# A minibinder against a DUF2750 domain-containing protein

## The starting design

The target is a DUF2750 domain-containing protein from Enterobacterales, and the binder is a 65-residue miniprotein.

Target sequence: MKVSAKEIEVMSSKPAKDRYIYFIKRVADWESVWTLGDDDGYVTSEDDNGRTYLPLWPAKEYARISAEGNWDGLQLKEISLDEILDELLPQLIEDAVDLAIFMSPNEINSPTLTAKNVLKDLLAECEKYE

Starting binder sequence: MKRFSELVEEALEAGKSDSEFFERLGRDIPSAQNDELVDEPVRFVRGSIYNRKTGERIPIDQALQ

The predicted pose of the binder on its target:
Amino acid sequence: MKVSAKEIEVMSSKPAKDRYIYFIKRVADWESVWTLGDDDGYVTSEDDNGRTYLPLWPAKEYARISAEGNWDGLQLKEISLDEILDELLPQLIEDAVDLAIFMSPNEINSPTLTAKNVLKDLLAECEKYE
Amino acid sequence: MKRFSELVEEALEAGKSDSEFFERLGRDIPSAQNDELVDEPVRFVRGSIYNRKTGERIPIDQALQ
Repeated sequence: MKVSAKEIEVMSSKPAKDRYIYFIKRVADWESVWTLGDDDGYVTSEDDNGRTYLPLWPAKEYARISAEGNWDGLQLKEISLDEILDELLPQLIEDAVDLAIFMSPNEINSPTLTAKNVLKDLLAECEKYE
Repeated sequence: MKRFSELVEEALEAGKSDSEFFERLGRDIPSAQNDELVDEPVRFVRGSIYNRKTGERIPIDQALQ
């Protein structure tokens, strides 16, 4: 369950595509996702083009690193894989909220995708566990 | 048969957690294969709390008061 310091260091510095692949694989295996928010909901941010992103991390330790600074005061939030698949991602699709996956302070670029594509990728990976 | 955590641990111990390792892992992930993944700087200009029950978004400085 807990991610070692070596794994955190190595993964936090990987290119965006590698971090996305890690996210999909780890979430399907560990069945939880992490984000930031308060008692009622989860953080989103807008880019310069008006696109809205909700950040997701594959483990608590990664989300904790990113919680510093601009998001000081937000809580770490765990979301079960079942809730991600059945409730959150479908709602984000309806509301046109995209995902920023595995943001890292060590890498300026982050993988961004529509919620539809993240849902598709997670469902495909989860079929391997049937 | 190996769980993903075991694969990663072995790759880290062997010093083989490079781009080739992730390229092989990503072969069966649709968005990793078809360029639907956008690799861009994400800068937060403004932030909101997205209410998971209603979809309503409230600016963070309002929500945290």

The binder's two helices lie against the target's N-terminal helices. A loop follows, setting binder I29 against target I21, I24 and K25. Further along, the binder's first strand pairs with the target backbone at S110 and T112, and its second strand does so at Y42 and T44.

All structures and effects on binding described here are computational predictions, not measurements. Each variant is made from the best design so far, called the template, and is compared with it. Mutations always refer to binder residues.

## F4E

With F4E, in the first helix, predicted binding is unchanged. Phenylalanine lies against target Y22, K25, R26 and D29. Glutamate gives up most of that packing and forms a salt bridge with K25, though it also approaches the like charge of target E125. Gains and losses may cancel, and the template keeps F4.

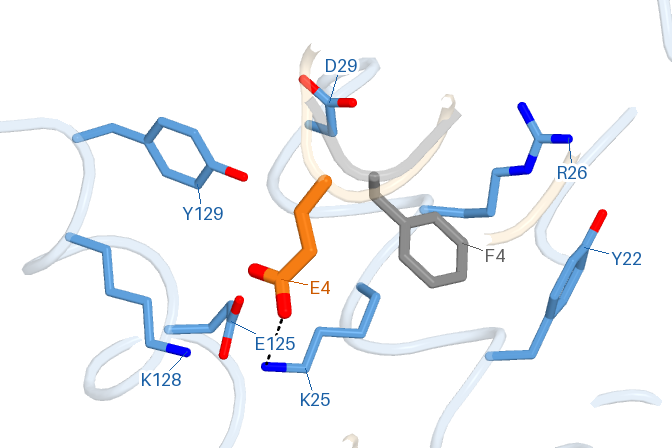
F4E, with the old side chain gray, the new one orange and target residues, including Y22, K25 and E125, blue. Each close-up shows one of several predicted models, with close polar atoms joined by dashes; the text follows the consensus of the predictions, so the two can differ.

## K53R

The loop mutation K53R leaves predicted binding about the same. Lysine and arginine are both positive and both only graze target Q91, so the exchange alters little at the interface. It is not kept.

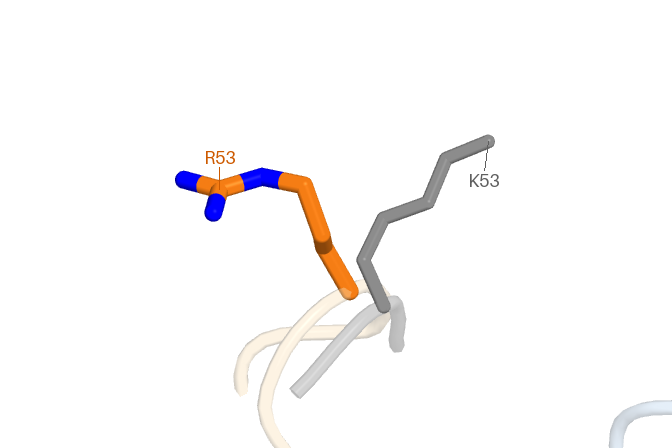
K53R, with no target residue near enough to be drawn.

## R46K and N51H

Together, R46K and N51H make no appreciable difference to predicted binding. Loop position 46 hydrogen-bonds to target S45 and E46 through backbone atoms with either side chain. In the second strand, histidine adds contact with target D40, to no evident benefit. Neither mutation is retained.

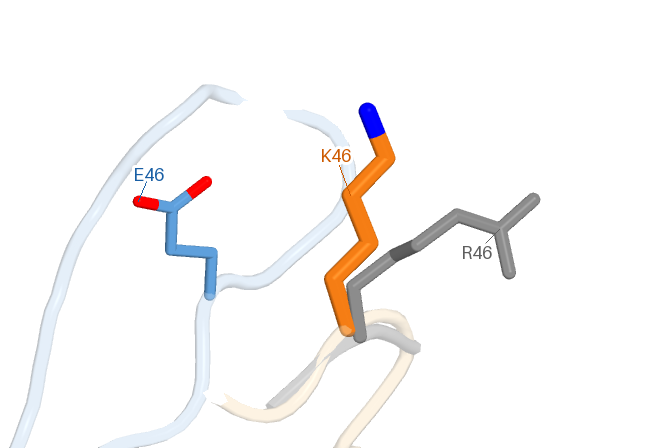
R46K beside target E46.

## S31G

Predicted binding is unchanged by S31G. Removing this loop serine's hydroxyl costs a hydrogen bond to target D121, but the backbone bond to D121 survives, suggesting that the hydroxyl is dispensable. The template stays as it is.

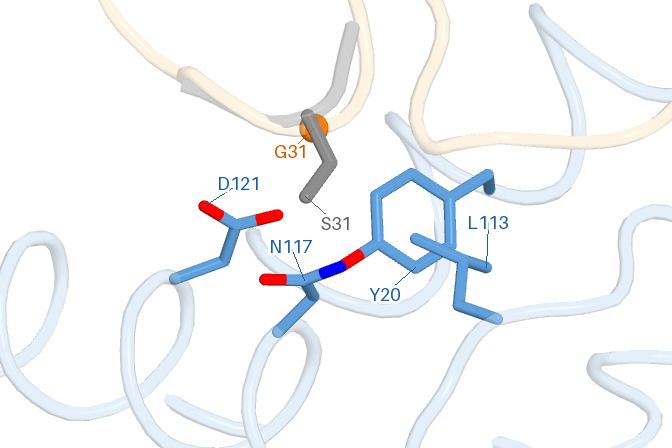
S31G near target Y20, L113, N117 and D121.

## F44W and I49L

Combining F44W with I49L leaves predicted binding level. In the loop, phenylalanine touches target S45 and W71, while the larger tryptophan also reaches V43, T44, P55 and M103. At strand position 49, leucine stays on target D38 and trades G41 for G37 and V43. Broader contact brings no clear advantage here, and the pair is dropped.

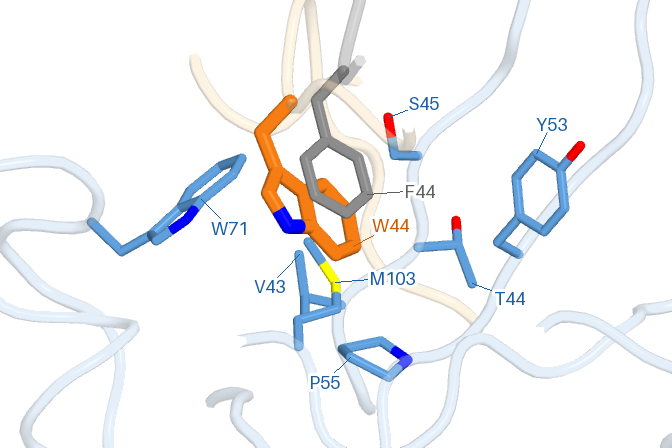
F44W among target V43, S45, P55, W71 and M103.

## F22L

F22L, in the second helix, has no clear effect on predicted binding. Leucine keeps the ring's contacts with target K14, D18 and Y22 but loses M11 and I21. A smaller hydrophobic residue appears adequate, although F22 remains in the template.

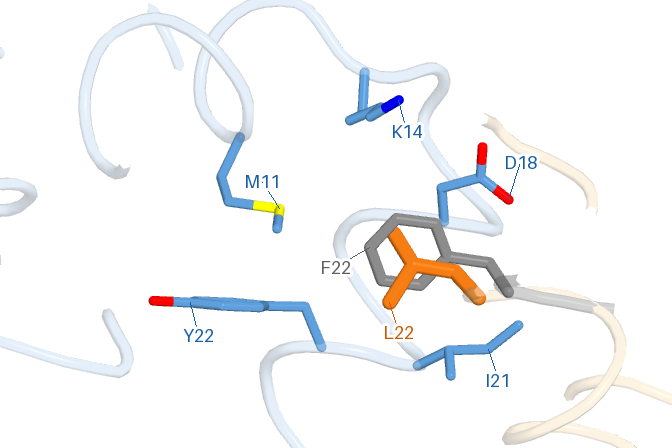
F22L facing target M11, K14, D18, I21 and Y22.

## V45K and L64K

Predicted binding holds steady with V45K and L64K. Both original loop residues only brush the target. Binder K45 gains a salt bridge to target D48 and a backbone hydrogen bond to W71, while binder K64 finds no lasting partner. Elsewhere, binder E40 loses its salt bridge to target R51, possibly offsetting the gain. The pair is set aside.

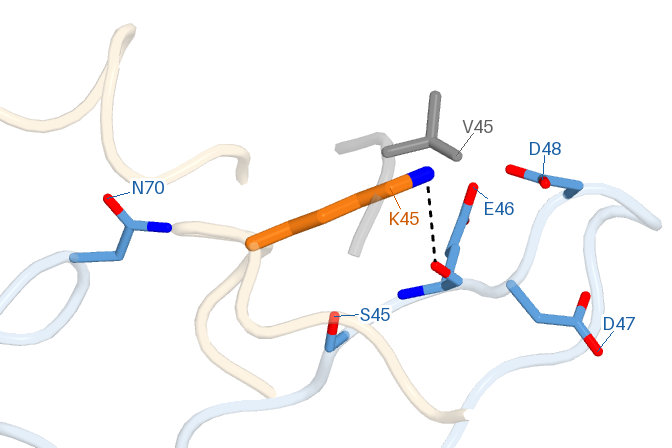
V45K near target E46, D47 and D48, with the old binder laid onto the new pose.

## E40S and R46N

The variant carrying E40S and R46N is unchanged in predicted binding. In the first strand, serine loses glutamate's salt bridge to target R51 and hydrogen bonds to Y53 and T112, but keeps the backbone pairing with S110. It also removes a negative charge near target D47, which may compensate. Asparagine at 46 loses the backbone bonds to target S45 and E46. Neither mutation is adopted.

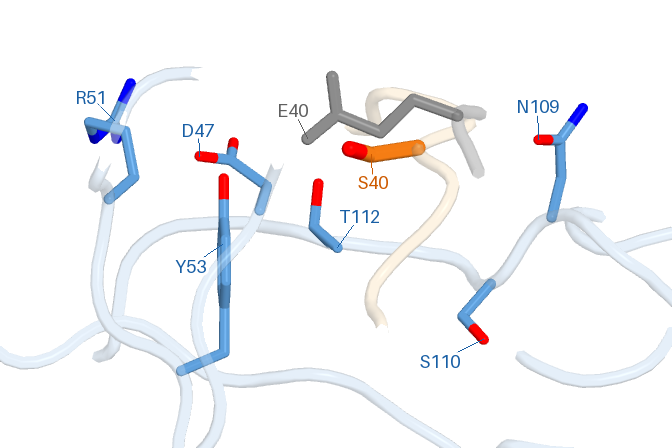
E40S amid target D47, R51, Y53, S110 and T112.

## R52P

R52P improves predicted binding. Arginine, just after the second strand, forms salt bridges with target E83 and E87 and a backbone hydrogen bond to Q91. Proline retains only the packing against target Y42, while nearby binder I49 gains contact with target D40. The contacts alone hardly explain the improvement, but proline's restricted backbone may favor the bound shape. This variant becomes the template.

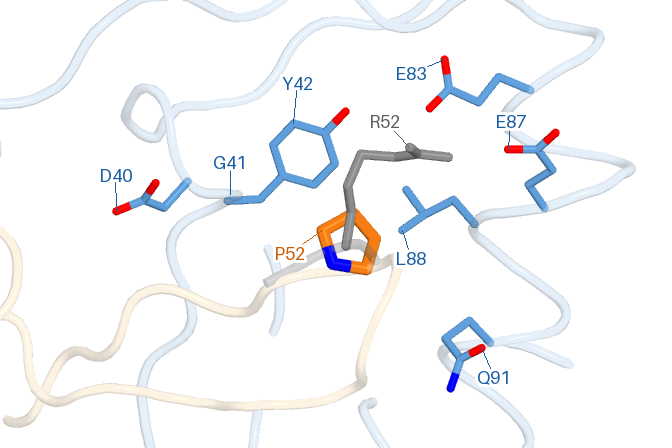
R52P near target Y42, E83, E87 and Q91.

## S48F

With S48F, in the second strand, predicted binding stays about the same. The backbone hydrogen bonds to target T44 persist, and the ring makes no steady new contact in this variant. The template keeps serine.

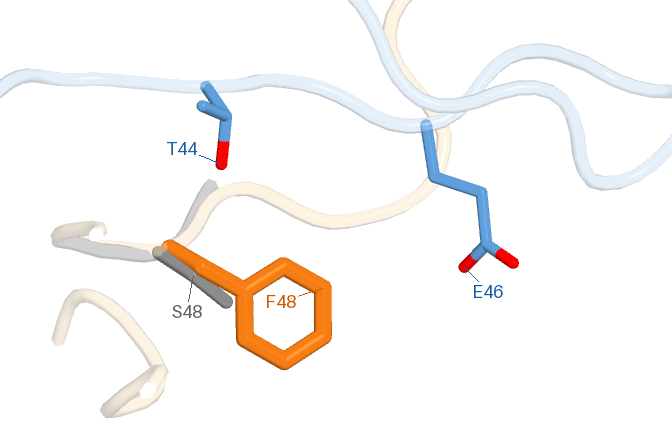
S48F alongside target T44 and E46.

## E36V and Y50S

Predicted binding is reduced by E36V with Y50S. In the loop, valine loses glutamate's hydrogen bond to target N117. In the second strand, serine keeps the backbone pairing and bonds to target T44, but gives up tyrosine's packing on T44, L92 and D95 and its hydrogen bond to D95. Losing the ring is a plausible cause, though the mutations are not separated here. Both are discarded.

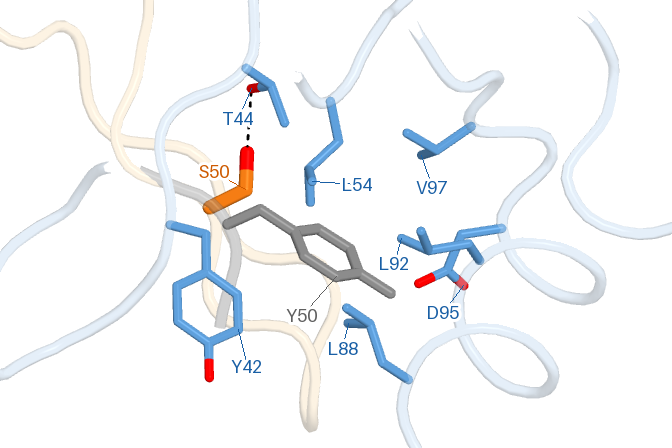
Y50S among target Y42, T44, L92, D95 and V97.

## L12Y

L12Y, in the first helix, reduces predicted binding. Leucine rests on target E7 and V10. Tyrosine keeps V10 but exchanges E7 for packing and a hydrogen bond with K6, and binder S17 loses its backbone bond to target K14. The bulkier ring may disturb how this region sits, and L12 stays.

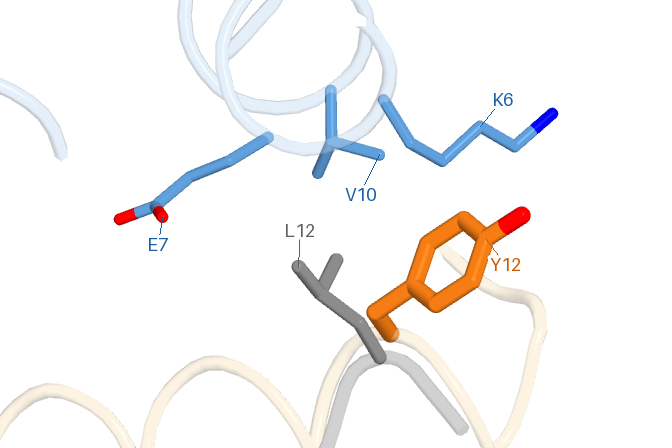
L12Y beside target K6, E7 and V10.

## I29L

Predicted binding falls with I29L. Both isomers contact target I21 and I24, but leucine loses K25 and D121. Since they are similarly hydrophobic, this loop site seems sensitive to where the side chain branches. Isoleucine is retained.

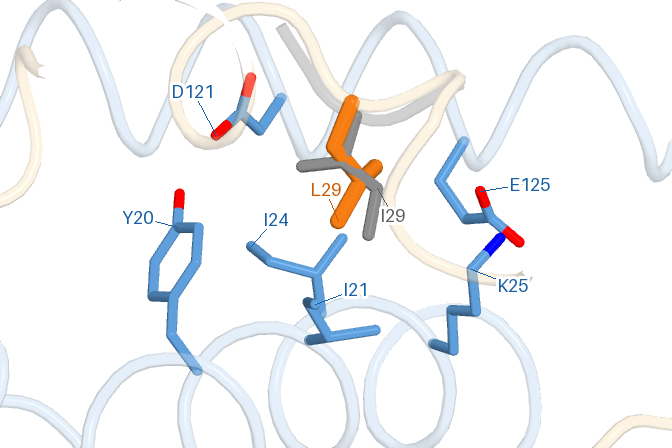
I29L near target I21, I24, K25 and D121.

## E36K

The charge reversal E36K leaves predicted binding unchanged and is not kept. Lysine still lies against target N117 but lacks the hydrogen bond. That bond therefore looks expendable, which points toward Y50S as the costlier partner of E36V, without proving it.

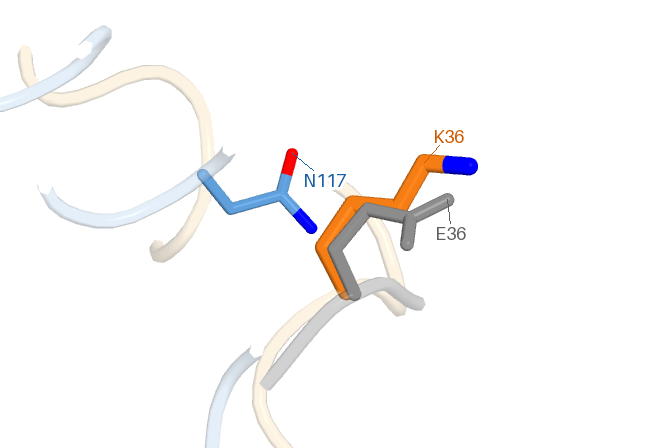
E36K next to target N117.

## P30D

With P30D, predicted binding is reduced. The loop proline only skims target K120 and D121, whereas aspartate packs against K120 and forms a salt bridge with it. The added contact does not account for the result; perhaps proline's rigidity is worth more than the charge pair. P30 stays.

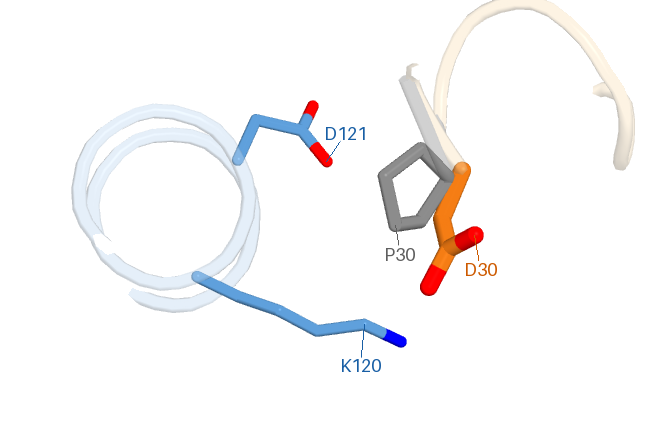
P30D beside target K120 and D121.

## S17L

Predicted binding is improved by S17L, in the loop between the helices. Serine offers only a backbone hydrogen bond to target K14. Leucine preserves it and also lies on target V10 and M11, so covering this hydrophobic patch probably supplies the gain. S17L joins R52P in the template.

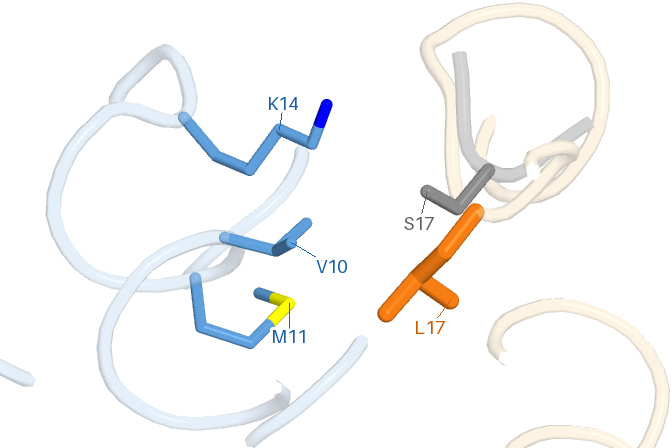
S17L with target V10, M11 and K14.

## F22Y

F22Y lowers predicted binding. Either ring contacts target M11, D18, I21 and Y22, although neighboring binder S19 loses its hydrogen bond to target D18. Given that leucine is tolerated on an earlier template, the added hydroxyl may be a poor fit for this partly nonpolar site. Phenylalanine remains.

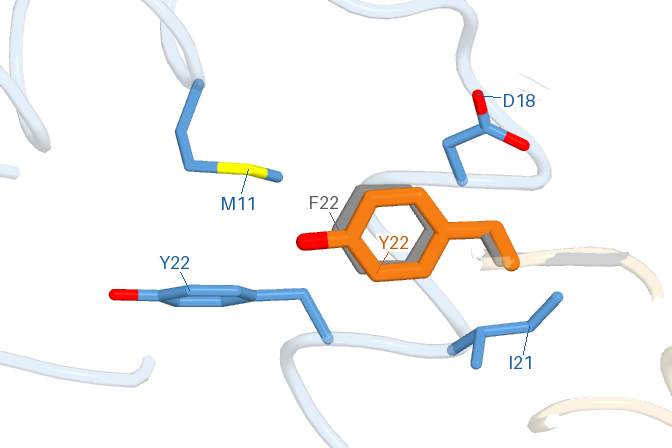
F22Y facing target M11, D18, I21 and Y22.

## E40T and S48F

Together, E40T and S48F improve predicted binding. Threonine keeps the pairing with target S110 and the hydrogen bond to T112, and packs against Y53. It gives up the salt bridge to target R51 but removes the like charge near D47, and its branched shape suits a strand. Binder F48 keeps serine's backbone bonds and now rests on target T44 and T52.

S48F alone is neutral on an earlier template, so the gain may come from threonine or from the combination. Both are carried forward.

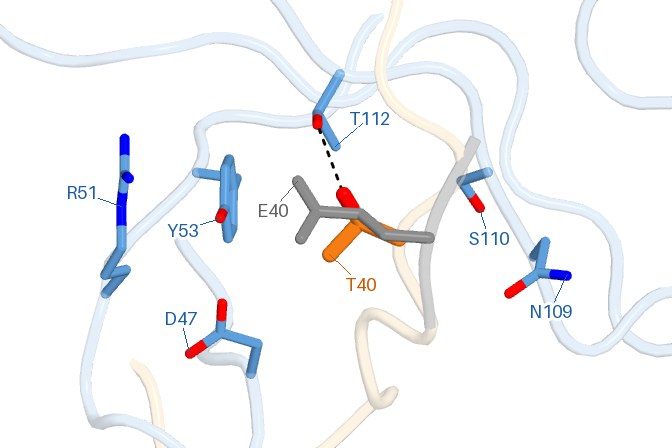
E40T amid target D47, R51, Y53, S110 and T112.

## I29H and E36T

Predicted binding is greatly reduced by I29H with E36T. Histidine gains a hydrogen bond to target E125 but loses isoleucine's packing on I21 and K25, while threonine loses the hydrogen bond to target N117. Because position 36 tolerates lysine and position 29 suffers even with leucine, the polar ring at 29 is the likelier cause, though it is not tested alone. The template stands.

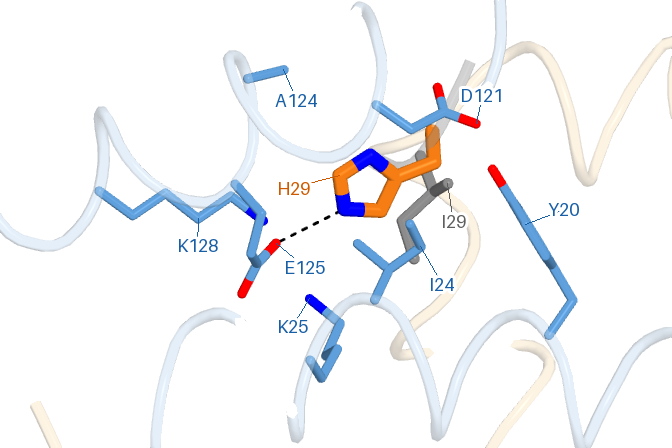
I29H near target I24, K25, D121 and E125.

## The resulting design

The best design carries S17L, E40T, S48F and R52P. Its predicted binding is greatly improved over the start, and its interface is modelled with confidence.

Final binder sequence: MKRFSELVEEALEAGKLDSEFFERLGRDIPSAQNDELVDTPVRFVRGFIYNPKTGERIPIDQALQ

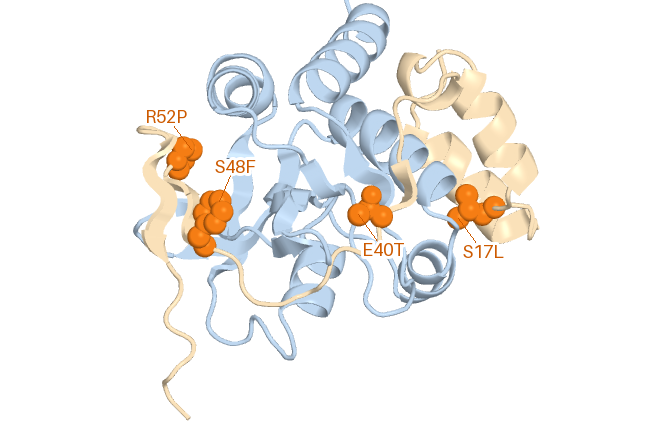
The final complex, with the target pale blue, the binder pale orange and side chains that differ from the start as orange spheres.

## What this target wants from a binder

Along the target's helices, the predictions favor hydrophobic side chains of the right shape: leucine at binder positions 12 and 17 around target V10, phenylalanine or leucine at 22, and isoleucine at 29 against target I21 and I24. They disfavor tyrosine at 12 or 22, and leucine or, probably, histidine at 29.

Along the target's strands, they favor backbone pairing supported by side-chain packing. Binder T40 and F48 do well together, and Y50, which lies on target L92 and bonds to D95, is probably best not shortened. In the binder's loops, proline is preferred at 30 and 52 over the charged residues compared with it, even though those form salt bridges.

Binder positions 4, 31, 36 and 53 each tolerate a single substitution without benefit. Overall, predicted binding appears to reward hydrophobic fit and a restrained backbone more reliably than an extra charge pair or hydrogen bond.